# Changing a nanobody at its interface with a nucleotidyltransferase domain protein

The target is a polymerase beta nucleotidyltransferase domain-containing protein from an unclassified Candidatus Margulisiibacteriota bacterium.

Target sequence: MTRQQYLEIIKNKIKKYNVLSVYIFGSYAKGTDQENSDIDLLMILDDDQQTEQVVNALSIELFPREYPIDILAYTRNQIKSKLKWNTFFQSIKKEGILIYGQDVIRVD

Starting nanobody, numbered sequentially along the chain: QVQLQESGGGLVQAGGSLRLSCAASGSDDDIKHSGWYRQAPGKQREFVAISLKRLIFYAGSVKGRFTISRDNAKNTVYLQMNSLEPEDTAVYYCNVFYENENYWGQGTQVTVSA

Folding the sequences together gives this model.
């Protein structure tokens, strides 16, 4: 199974969790990825959702992992708060690439 | 300072095809990634297609119908849109990532009539 195929499986699995958007970040977004690089994903959920429960359920569905992958999940309000002063999330706003759903980070 | 010029939009009947072009000027061929997004009236801008170094992604609603490609000699990104549906009606935006900056086109209107 290729990384491309694995990510398509993940995108299909997240549909049932009503995920608003998914961004790829880190080395894949910067174009500096190598063969062993982790795939870094940020999921954004609506504010009425329990992010920990969604990540736990998805992690169970993905066990065992085919590729090294990191999944972070936050609600829309949590991201808005993080973007104000957290340099890690500001870097995702700059370099993150929307690969699923709507662009909720760069909304004017 | 990269400038993007989009073309190829217009009015087409359902089932038809269009090819969008995005010519990048002011950059060399070291664009790290490129893509297409769209925004329909009253909706948020959404992902359509993105080309990274090792990966290509399509929105589920366009997979199998749309194809992103790039001509490095012309420094141009394309979106081939086949089997168009009225739900594809939107303003389509080109995006490139070059020298740690995102650049956006001004958008081109695609209208698909029933």
């Amino acid at each position: 199974m290729t990384r491309q195929q694995y990510l398509e499986i993940i995108k299909n699995k997240i549909k049932k969790y009503n995920v608003l958007s998914v961004y790829i970040f880190g080395s894949y977004a910067k174009g500096t990825d190598q063969e062993n690089s982790d795939i870094d994903l940020l999921m954004i959920l609506d504010d009425d959702q329990q992010t920990e429960q969604v990540v736990n359920a998805l992690s169970i569905e993905l066990f065992p992992r085919e590729y090294p992958i990191d999944i972070l999940a936050y609600t829309r309000n949590q991201i808005k708060s993080k973007l104000k002063w957290n340099t890690f999330f500001q870097s995702i706003k700059k370099e993150g690439i929307l690969i699923y759903g709507q662009d909720v980070i760069r909304v004017d | 300072q990269v400038q993007l010029q989009e073309s190829g939009g217009g009015l087409v009947q359902a089932g038809g095809s269009l090819r969008l072009s995005c010519a990048a000027s002011g950059s060399d061929d070291d664009i790290k990634h490129s893509g297409w997004y769209r925004q329909a009236p009253g909706k948020q801008r959404e992902f359509v297609a993105i080309s990274l170094k090792r990966l290509i992604f399509y929105a589920g609603s366009v997979k199998g119908r749309f194809t992103i490609s790039r001509d490095n000699a012309k420094n141009t990104v394309y979106l081939q849109m086949n089997s168009l549906e009225p739900e594809d009606t939107a303003v389509y935006y080109c995006n490139v990532f070059y020298e740690n900056e995102n650049y956006w086109g001004q958008g081109t209107q695609v209208t698909v009539s029933a």

Every structure here is computed, and every verdict on binding is a prediction drawn from those structures, not a measurement.

## L52I+K53G+R54G+F97N

Problem: In the binder's CDR2, Leu52 rests on target Ile24 and Ile97, Lys53 hydrogen-bonds to the backbone of target Asp33, and Arg54 salt-bridges that aspartate and touches Gln34. In CDR3, Phe97 lies against target Glu95. Which is predicted to bind more tightly, this variant or the incumbent, our starting design?

Solution: The incumbent. The variant has no reliable modelled placement. Two glycines may loosen CDR2 while removing its polar links, but the four changes cannot be separated.

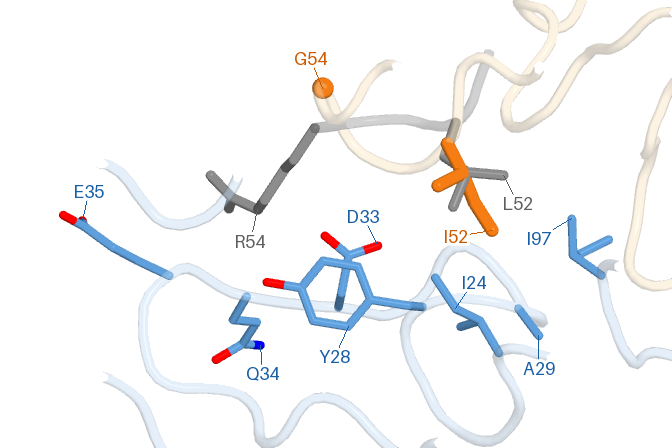
L52I and R54G near target Ile24, Asp33, Gln34 and Ile97, with old side chains gray, new ones orange and target residues blue. The close-ups each come from a single predicted structure, whose polar contacts are dashed; the text follows the consensus of the predictions, so the two can differ.

## I50V+L52P+L55V

Problem: Binder Ile50 and Leu52 share target Ile97, while binder Leu55 nestles among target Arg3, Gln4, Leu7 and Tyr28. What is the predicted net effect of these CDR2 changes?

Solution: A large loss, with no convincing complex. The valines have less reach, and proline restricts the backbone, so hydrophobic packing probably suffers.

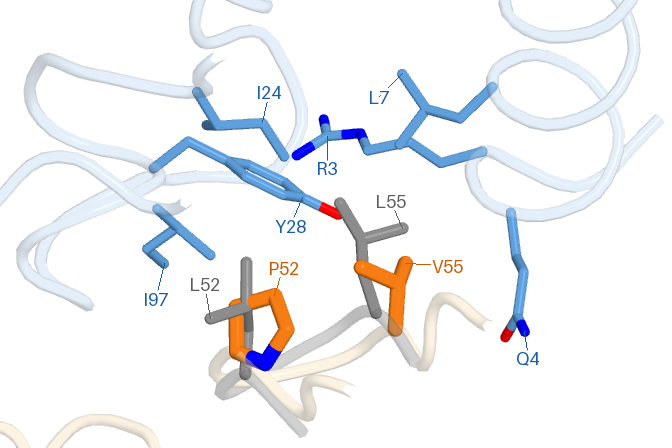
L55V and L52P beside target Arg3, Gln4, Leu7, Tyr28 and Ile97.

## K32R+I50L+L52V+Y58F

Problem: Binder Lys32, in CDR1, grazes target Lys30. Binder Ile50 and Leu52 cover target Ile97, and the backbone of binder Tyr58 hydrogen-bonds to target Lys11. Should we expect these changes to boost binding?

Solution: No, expect a steep decline. The variant's position is uncertain, so contacts cannot identify a culprit. Chemically conservative changes still alter shape, which may matter here.

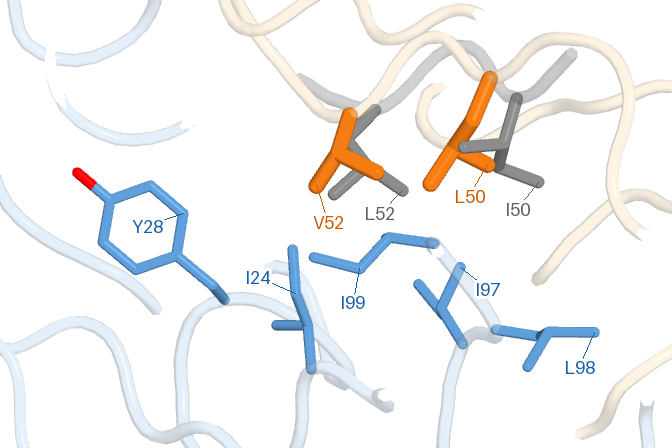
L52V and I50L near target Ile24, Tyr28 and Ile97.

## K32W+R54Y+N102D

Problem: Binder Lys32 brushes target Lys30, Arg54 pairs with target Asp33, and Asn102 in CDR3 hydrogen-bonds to the backbone of target Lys94. Is this variant predicted to be a poorer binder?

Solution: Yes, much poorer, and it finds no dependable binding mode. Tyrosine cannot form the salt bridge, and aspartate cannot donate asparagine's hydrogen bond. Either might contribute, as might the bulky tryptophan.

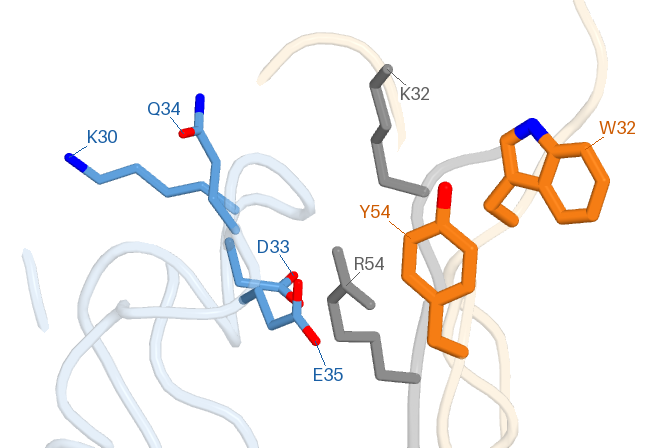
R54Y and K32W near target Lys30, Asp33 and Gln34, with the variant laid onto the earlier design's pose.

## K32W+H33I+R54I+F97W

Problem: Binder His33, in CDR1, touches target Ile97 and hydrogen-bonds to the backbone of target Ala29. Binder Lys32, Arg54 and Phe97 meet target Lys30, Asp33 and Glu95, respectively. Say we make these changes: predicted gain, loss or no real change?

Solution: Loss, with no trustworthy placement. Hydrophobic replacements may be a poor match for this polar stretch of the target.

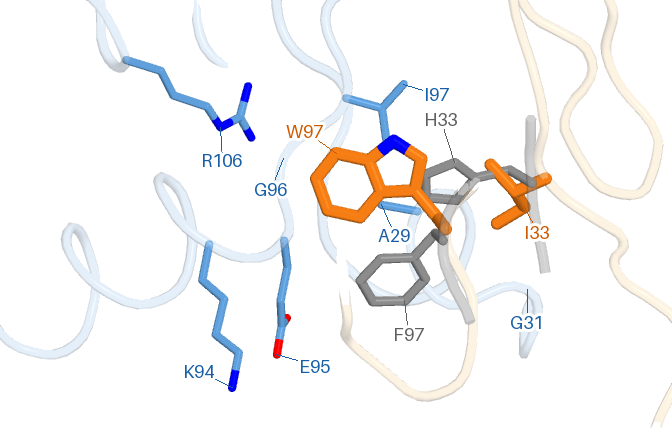
F97W and H33I near target Ala29, Glu95 and Ile97.

## F57Y

Problem: Binder Phe57, in CDR2, lies against target Leu7, Lys11 and Ile99. Which is expected to bind more tightly, F57Y or the incumbent?

Solution: F57Y, which becomes the incumbent. Tyrosine keeps that packing and adds hydrogen bonds to target Glu8 and Lys11. Its hydroxyl seems to suit the polar rim of this hydrophobic patch, even though some framework contacts disappear.

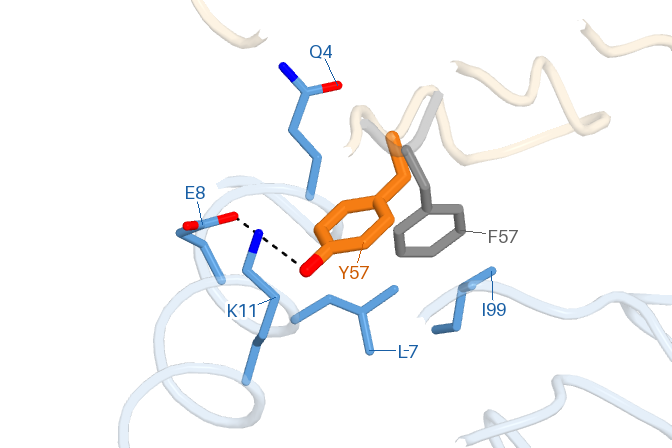
F57Y among target Leu7, Glu8, Lys11 and Ile99.

## L52I

Problem: Binder Leu52 now rests only on target Ile97. What net effect on binding does the model give for L52I?

Solution: A large loss, leaving no credible complex. Isoleucine branches closer to the backbone than leucine and may fit badly in this version of the loop.

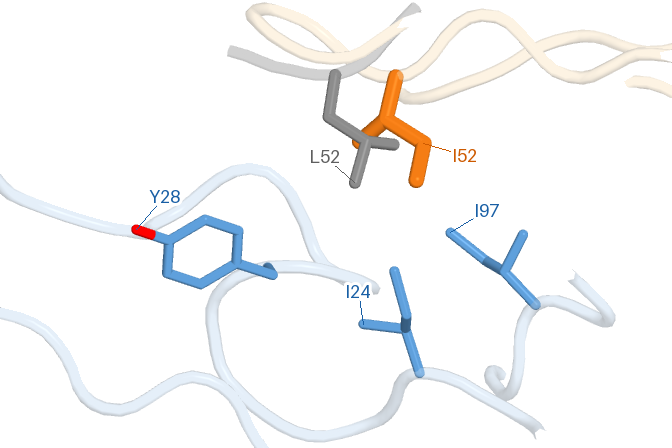
L52I near target Ile24, Tyr28 and Ile97.

## L52I+K53R+R54E+Y57L

Problem: Binder Leu52 touches target Ile97, and Lys53 contacts target Asp33. Binder Arg54 salt-bridges target Asp33 and Glu35 but sits near the positive Arg3. Binder Tyr57 lies on target Leu7, Lys11 and Ile99, hydrogen-bonding to Glu8 and Lys11. Should we expect a boost?

Solution: Yes, a large one is predicted, and this variant becomes the incumbent. Binder Glu54 pairs with target Arg3, Arg53 takes over the bridge to target Asp33, and Ile52 touches target Tyr28 and Ile97. Binder Leu57 meets target Glu8 and Ile99.

Turning repulsion into attraction is a plausible reason, though no variant isolates it. L52I scored poorly alone, so its effect evidently depends on the changes around it.

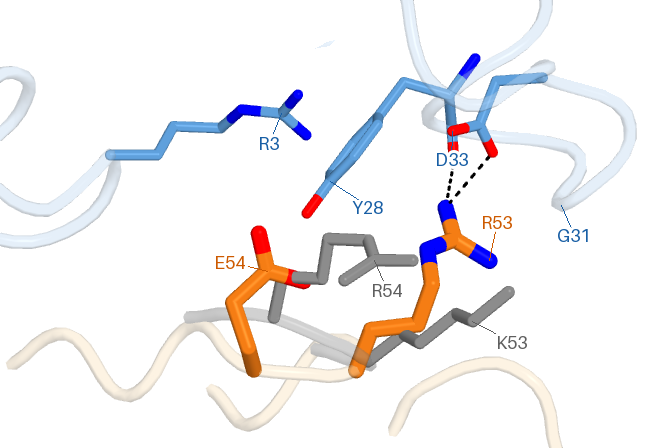
R54E and K53R near target Arg3, Tyr28 and Asp33, with the old binder laid onto the new pose.

## I52P

Problem: Binder Ile52 sits against target Tyr28 and Ile97. Is I52P predicted to be a poorer binder?

Solution: Yes, far poorer. Its backbone hydrogen-bonds to target Tyr28, but the side-chain packing goes, as does that of binder Arg53 on Tyr28. Proline probably distorts the loop and covers the patch less well.

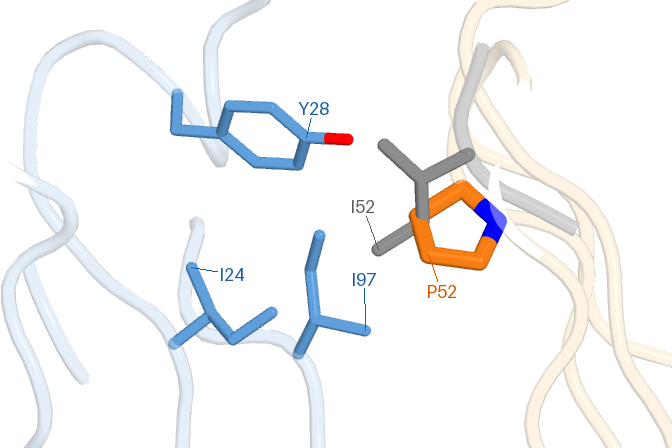
I52P beside target Ile24, Tyr28 and Ile97.

## F97R

Problem: Binder Phe97 now leans on target Lys30. Say we engineer in F97R: gain, loss or no real change in predicted binding?

Solution: No real change, so the incumbent stays. The arginine only skims target Ala29, Lys30 and Glu95. Being near an opposite charge is apparently not enough.

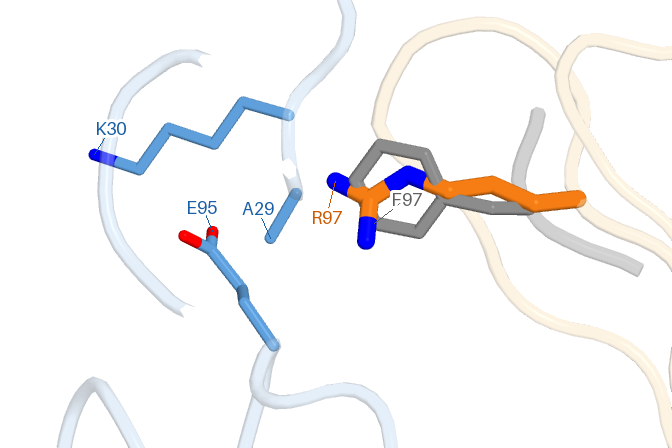
F97R near target Ala29, Lys30 and Glu95.

## D30N+I31L+F97R

Problem: Binder Asp30 and Ile31, in CDR1, make no lasting target contact, while Phe97 touches target Lys30. Which should bind more tightly in the model, variant or incumbent?

Solution: The variant, our new incumbent. Binder Arg97 now salt-bridges target Glu95, lies against Lys30 and hydrogen-bonds to its backbone. Binder Asn30 and Leu31 stay off the target. Since F97R alone was neutral, the CDR1 pair appears to help indirectly, perhaps by reshaping the loop or removing a negative charge that competes for the arginine.

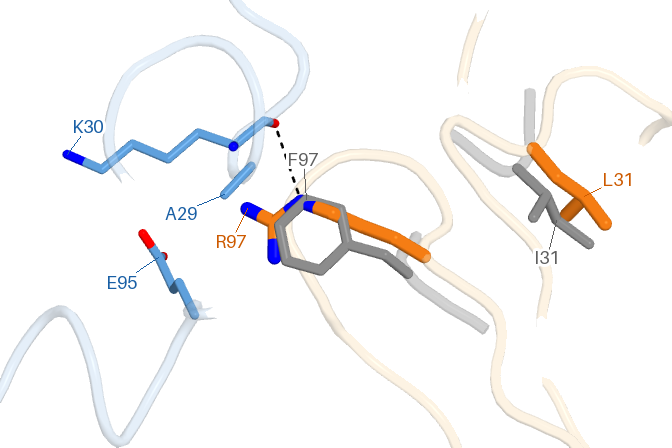
F97R and I31L, with target Ala29, Lys30 and Glu95.

## K32M+I52Y+L55N+R97K

Problem: Binder Lys32 and Arg97 both hydrogen-bond to the backbone of target Lys30, and Arg97 bridges to target Glu95. Binder Ile52 touches target Tyr28, while Leu55 lies among target Arg3, Gln4, Leu7 and Tyr28. What is the expected net effect?

Solution: A large loss. Binder Tyr52 gains contacts, including target Ile24 and Ile97, but Met32 disengages and Lys97 touches Glu95 without the salt bridge. Binder Asn55 hydrogen-bonds to target Gln4 and Tyr28 while leaving Arg3 and Leu7, and binder Glu54 loses its bridge. The new contacts seemingly cannot repay these losses.

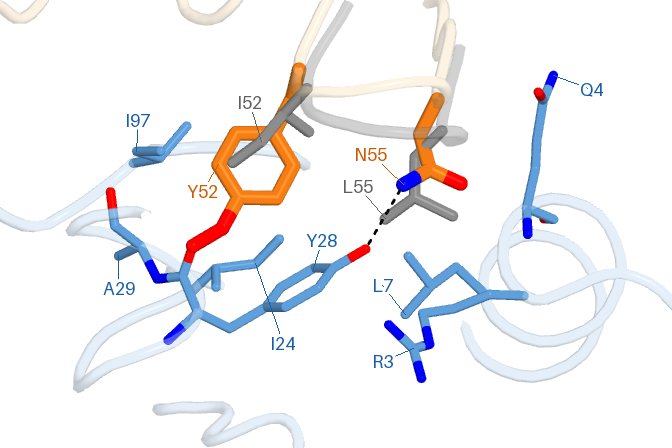
L55N and I52Y among target Gln4, Leu7, Ile24, Tyr28 and Ile97.

## K32Y+R53G+R97N

Problem: Binder Lys32 contacts target Lys30 and Gly31, while binder Arg53 and Arg97 salt-bridge target Asp33 and Glu95, respectively. Should we expect these changes to strengthen binding?

Solution: No, expect a decline. Binder Tyr32 hydrogen-bonds to target Asp33, but Gly53 holds nothing and Asn97 only grazes target Ala29. Both bridges vanish, along with that between binder Glu54 and target Arg3, which likely explains the drop.

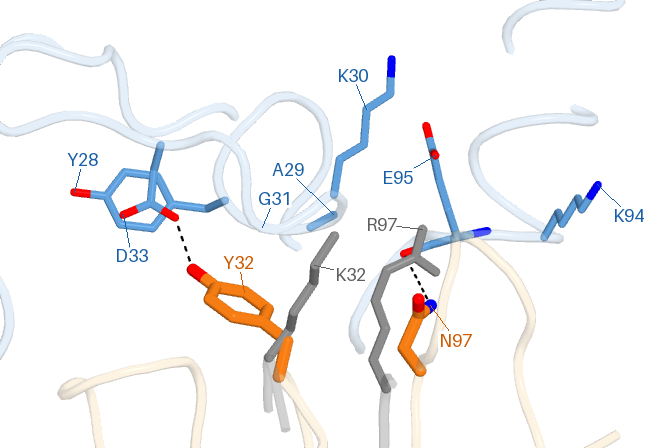
K32Y and R97N near target Ala29, Lys30, Gly31, Asp33 and Glu95.

## N100G

Problem: Binder Asn100, in CDR3, has no persistent contact with the target. Is N100G a poorer binder in the model?

Solution: Yes, poorer. The glycine just brushes target Lys94, while binder Arg97 lets go of target Lys30 and binder His33 leaves target Ile97. Added loop flexibility may unsettle these residues.

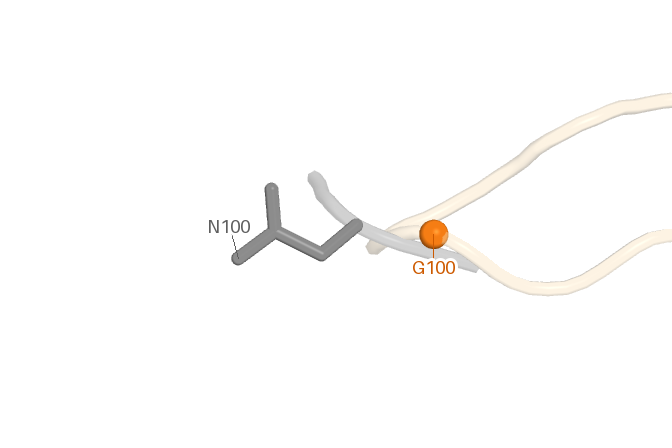
N100G, with no target residue close enough to draw.

## H33M

Problem: Binder His33 rests on target Ile97. Say we introduce H33M: predicted gain, loss or no real change?

Solution: No real change, and the incumbent stays. Methionine scarcely reaches Ile97. Binder Arg97 trades its salt bridge and Lys30 contacts for hydrogen bonds to the backbone of target Ala29 and Glu95, so that particular bridge seems replaceable.

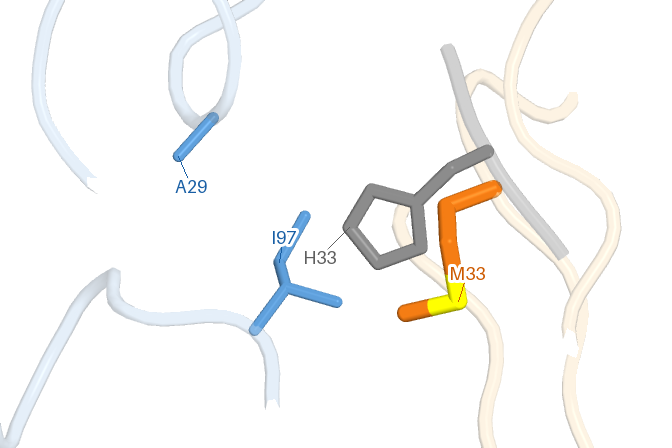
H33M near target Ala29 and Ile97.

## E54G+L57F+R97N

Problem: Binder Glu54 pairs with target Arg3 and hydrogen-bonds to Tyr28. Binder Leu57 touches target Ile99, and Arg97 holds target Lys30 and Glu95. Which is predicted to bind more tightly, variant or incumbent?

Solution: The incumbent, by far. Binder Phe57 reaches target Leu7, Ile24 and Ile99, but Gly54 merely skims target Gln4, Asn97 disengages, and Leu55 slips off target Arg3 and Leu7. The lost anchors probably outweigh the broader packing.

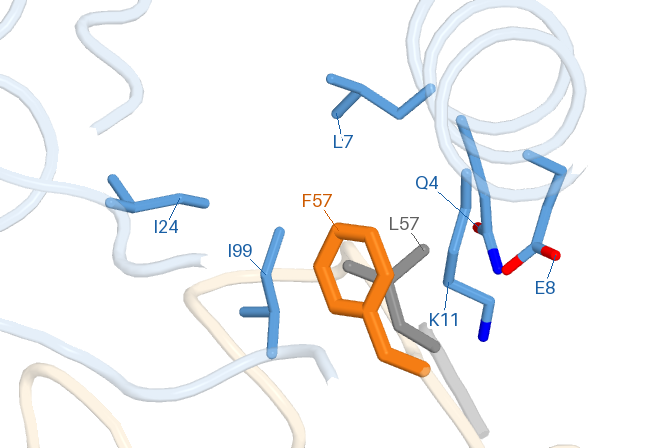
L57F near target Leu7, Ile24 and Ile99.

## S34G

Problem: Binder Ser34, in CDR1, makes no regular target contact. What net effect is predicted for S34G?

Solution: None, so the incumbent remains. Glycine also stays clear of the target, suggesting that the serine side chain adds little to binding.

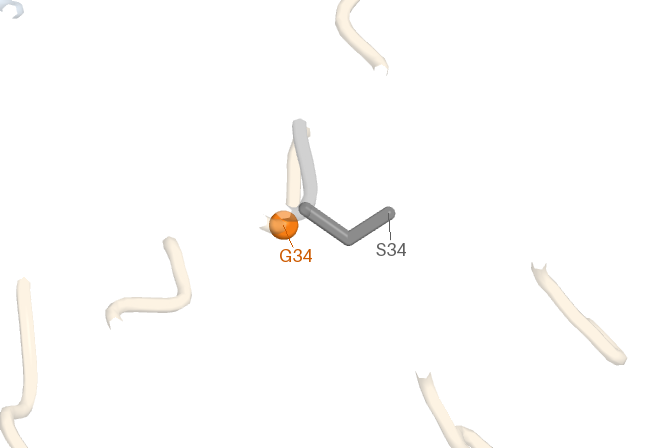
S34G, with no target residue near enough to show.

## K32Q+I52V+I56Q

Problem: Binder Lys32 contacts target Lys30 and Gly31, Ile52 touches target Tyr28, and the backbone of Ile56, in CDR2, hydrogen-bonds to target Gln4. Should we expect a boost?

Solution: No, a decline is predicted. Most of these contacts survive, though binder Gln32 leaves target Gly31 and binder Arg97 releases target Lys30. Such modest shifts do not clearly explain the result.

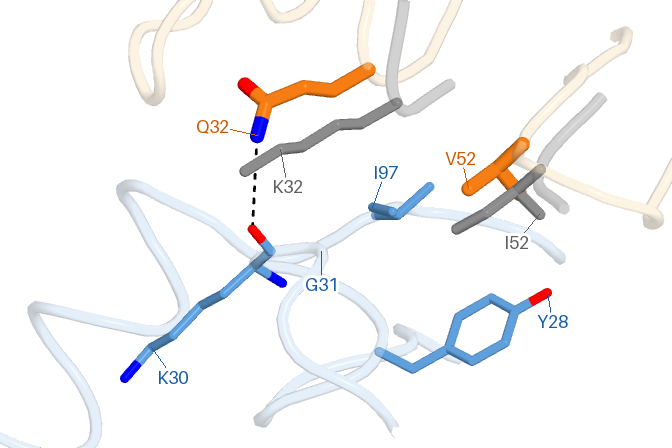
K32Q and I52V near target Tyr28, Lys30, Gly31 and Ile97.

## I56Y+L57V+Y58V+R97N

Problem: Binder Ile56 and Tyr58 hydrogen-bond through their backbones to target Gln4 and Lys11. Binder Leu57 covers target Ile99, and Arg97 engages target Lys30 and Glu95. Is this variant expected to be a poorer binder?

Solution: Yes, much poorer. Both backbone bonds persist, but binder Val57 shifts from target Ile99 to Lys11, and Asn97 loses hold. The shorter side chains at 57 and 97 probably lack the reach.

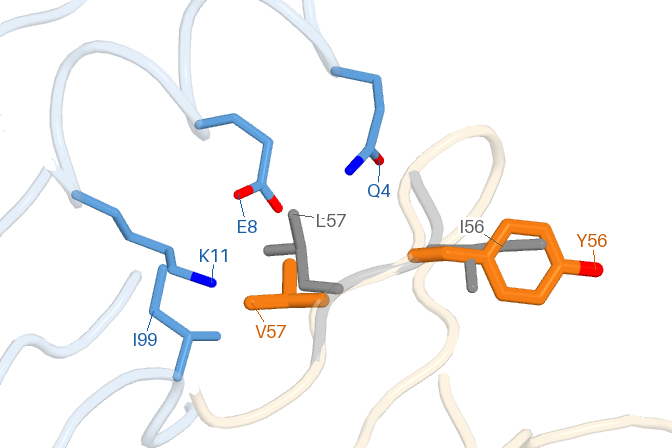
L57V and I56Y near target Gln4, Lys11 and Ile99.

## The final design

The overall best carries D30N+I31L+L52I+K53R+R54E+F57L+F97R. Its modelled interface is confident, and it is predicted to bind far better than the start.

Final sequence: QVQLQESGGGLVQAGGSLRLSCAASGSDDNLKHSGWYRQAPGKQREFVAISIRELILYAGSVKGRFTISRDNAKNTVYLQMNSLEPEDTAVYYCNVRYENENYWGQGTQVTVSA

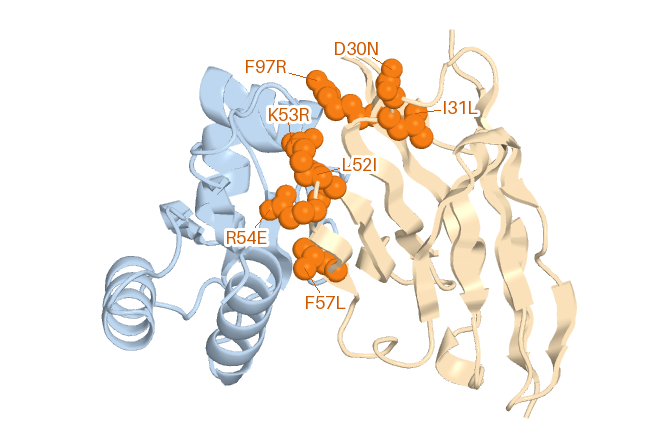
The whole final complex, with the target pale blue, the binder pale orange and side chains that differ from the start as orange spheres.

## What this target wants

The predictions favor a CDR2 that combines matched charges with hydrophobic packing. Binder Arg53 faces target Asp33, and Glu54 faces target Arg3. Binder Ile52 and Leu55 lie against target Tyr28, with Leu55 also reaching Leu7. Binder position 57 favors a hydrophobic side chain that reaches target Ile99: leucine in the final loop, while tyrosine improved on phenylalanine in the original one.

Arginine at binder position 97, facing target Lys30 and Glu95, is part of a gain only when joined by Asn30 and Leu31. Binder framework residues Tyr37, Arg45 and Phe47 hold the target segment from Leu98 to Asp103, and Lys63 pairs with target Glu8, though none of these is varied.

The predictions argue against proline at binder position 52 and glycine at 100, each harmful alone. Glycine at 53 or 54, smaller or polar residues at 55, and asparagine at 97 also accompany losses, but always alongside other changes. Each side chain is best judged with its neighbors, since even L52I appears in both a large predicted loss and a large predicted gain.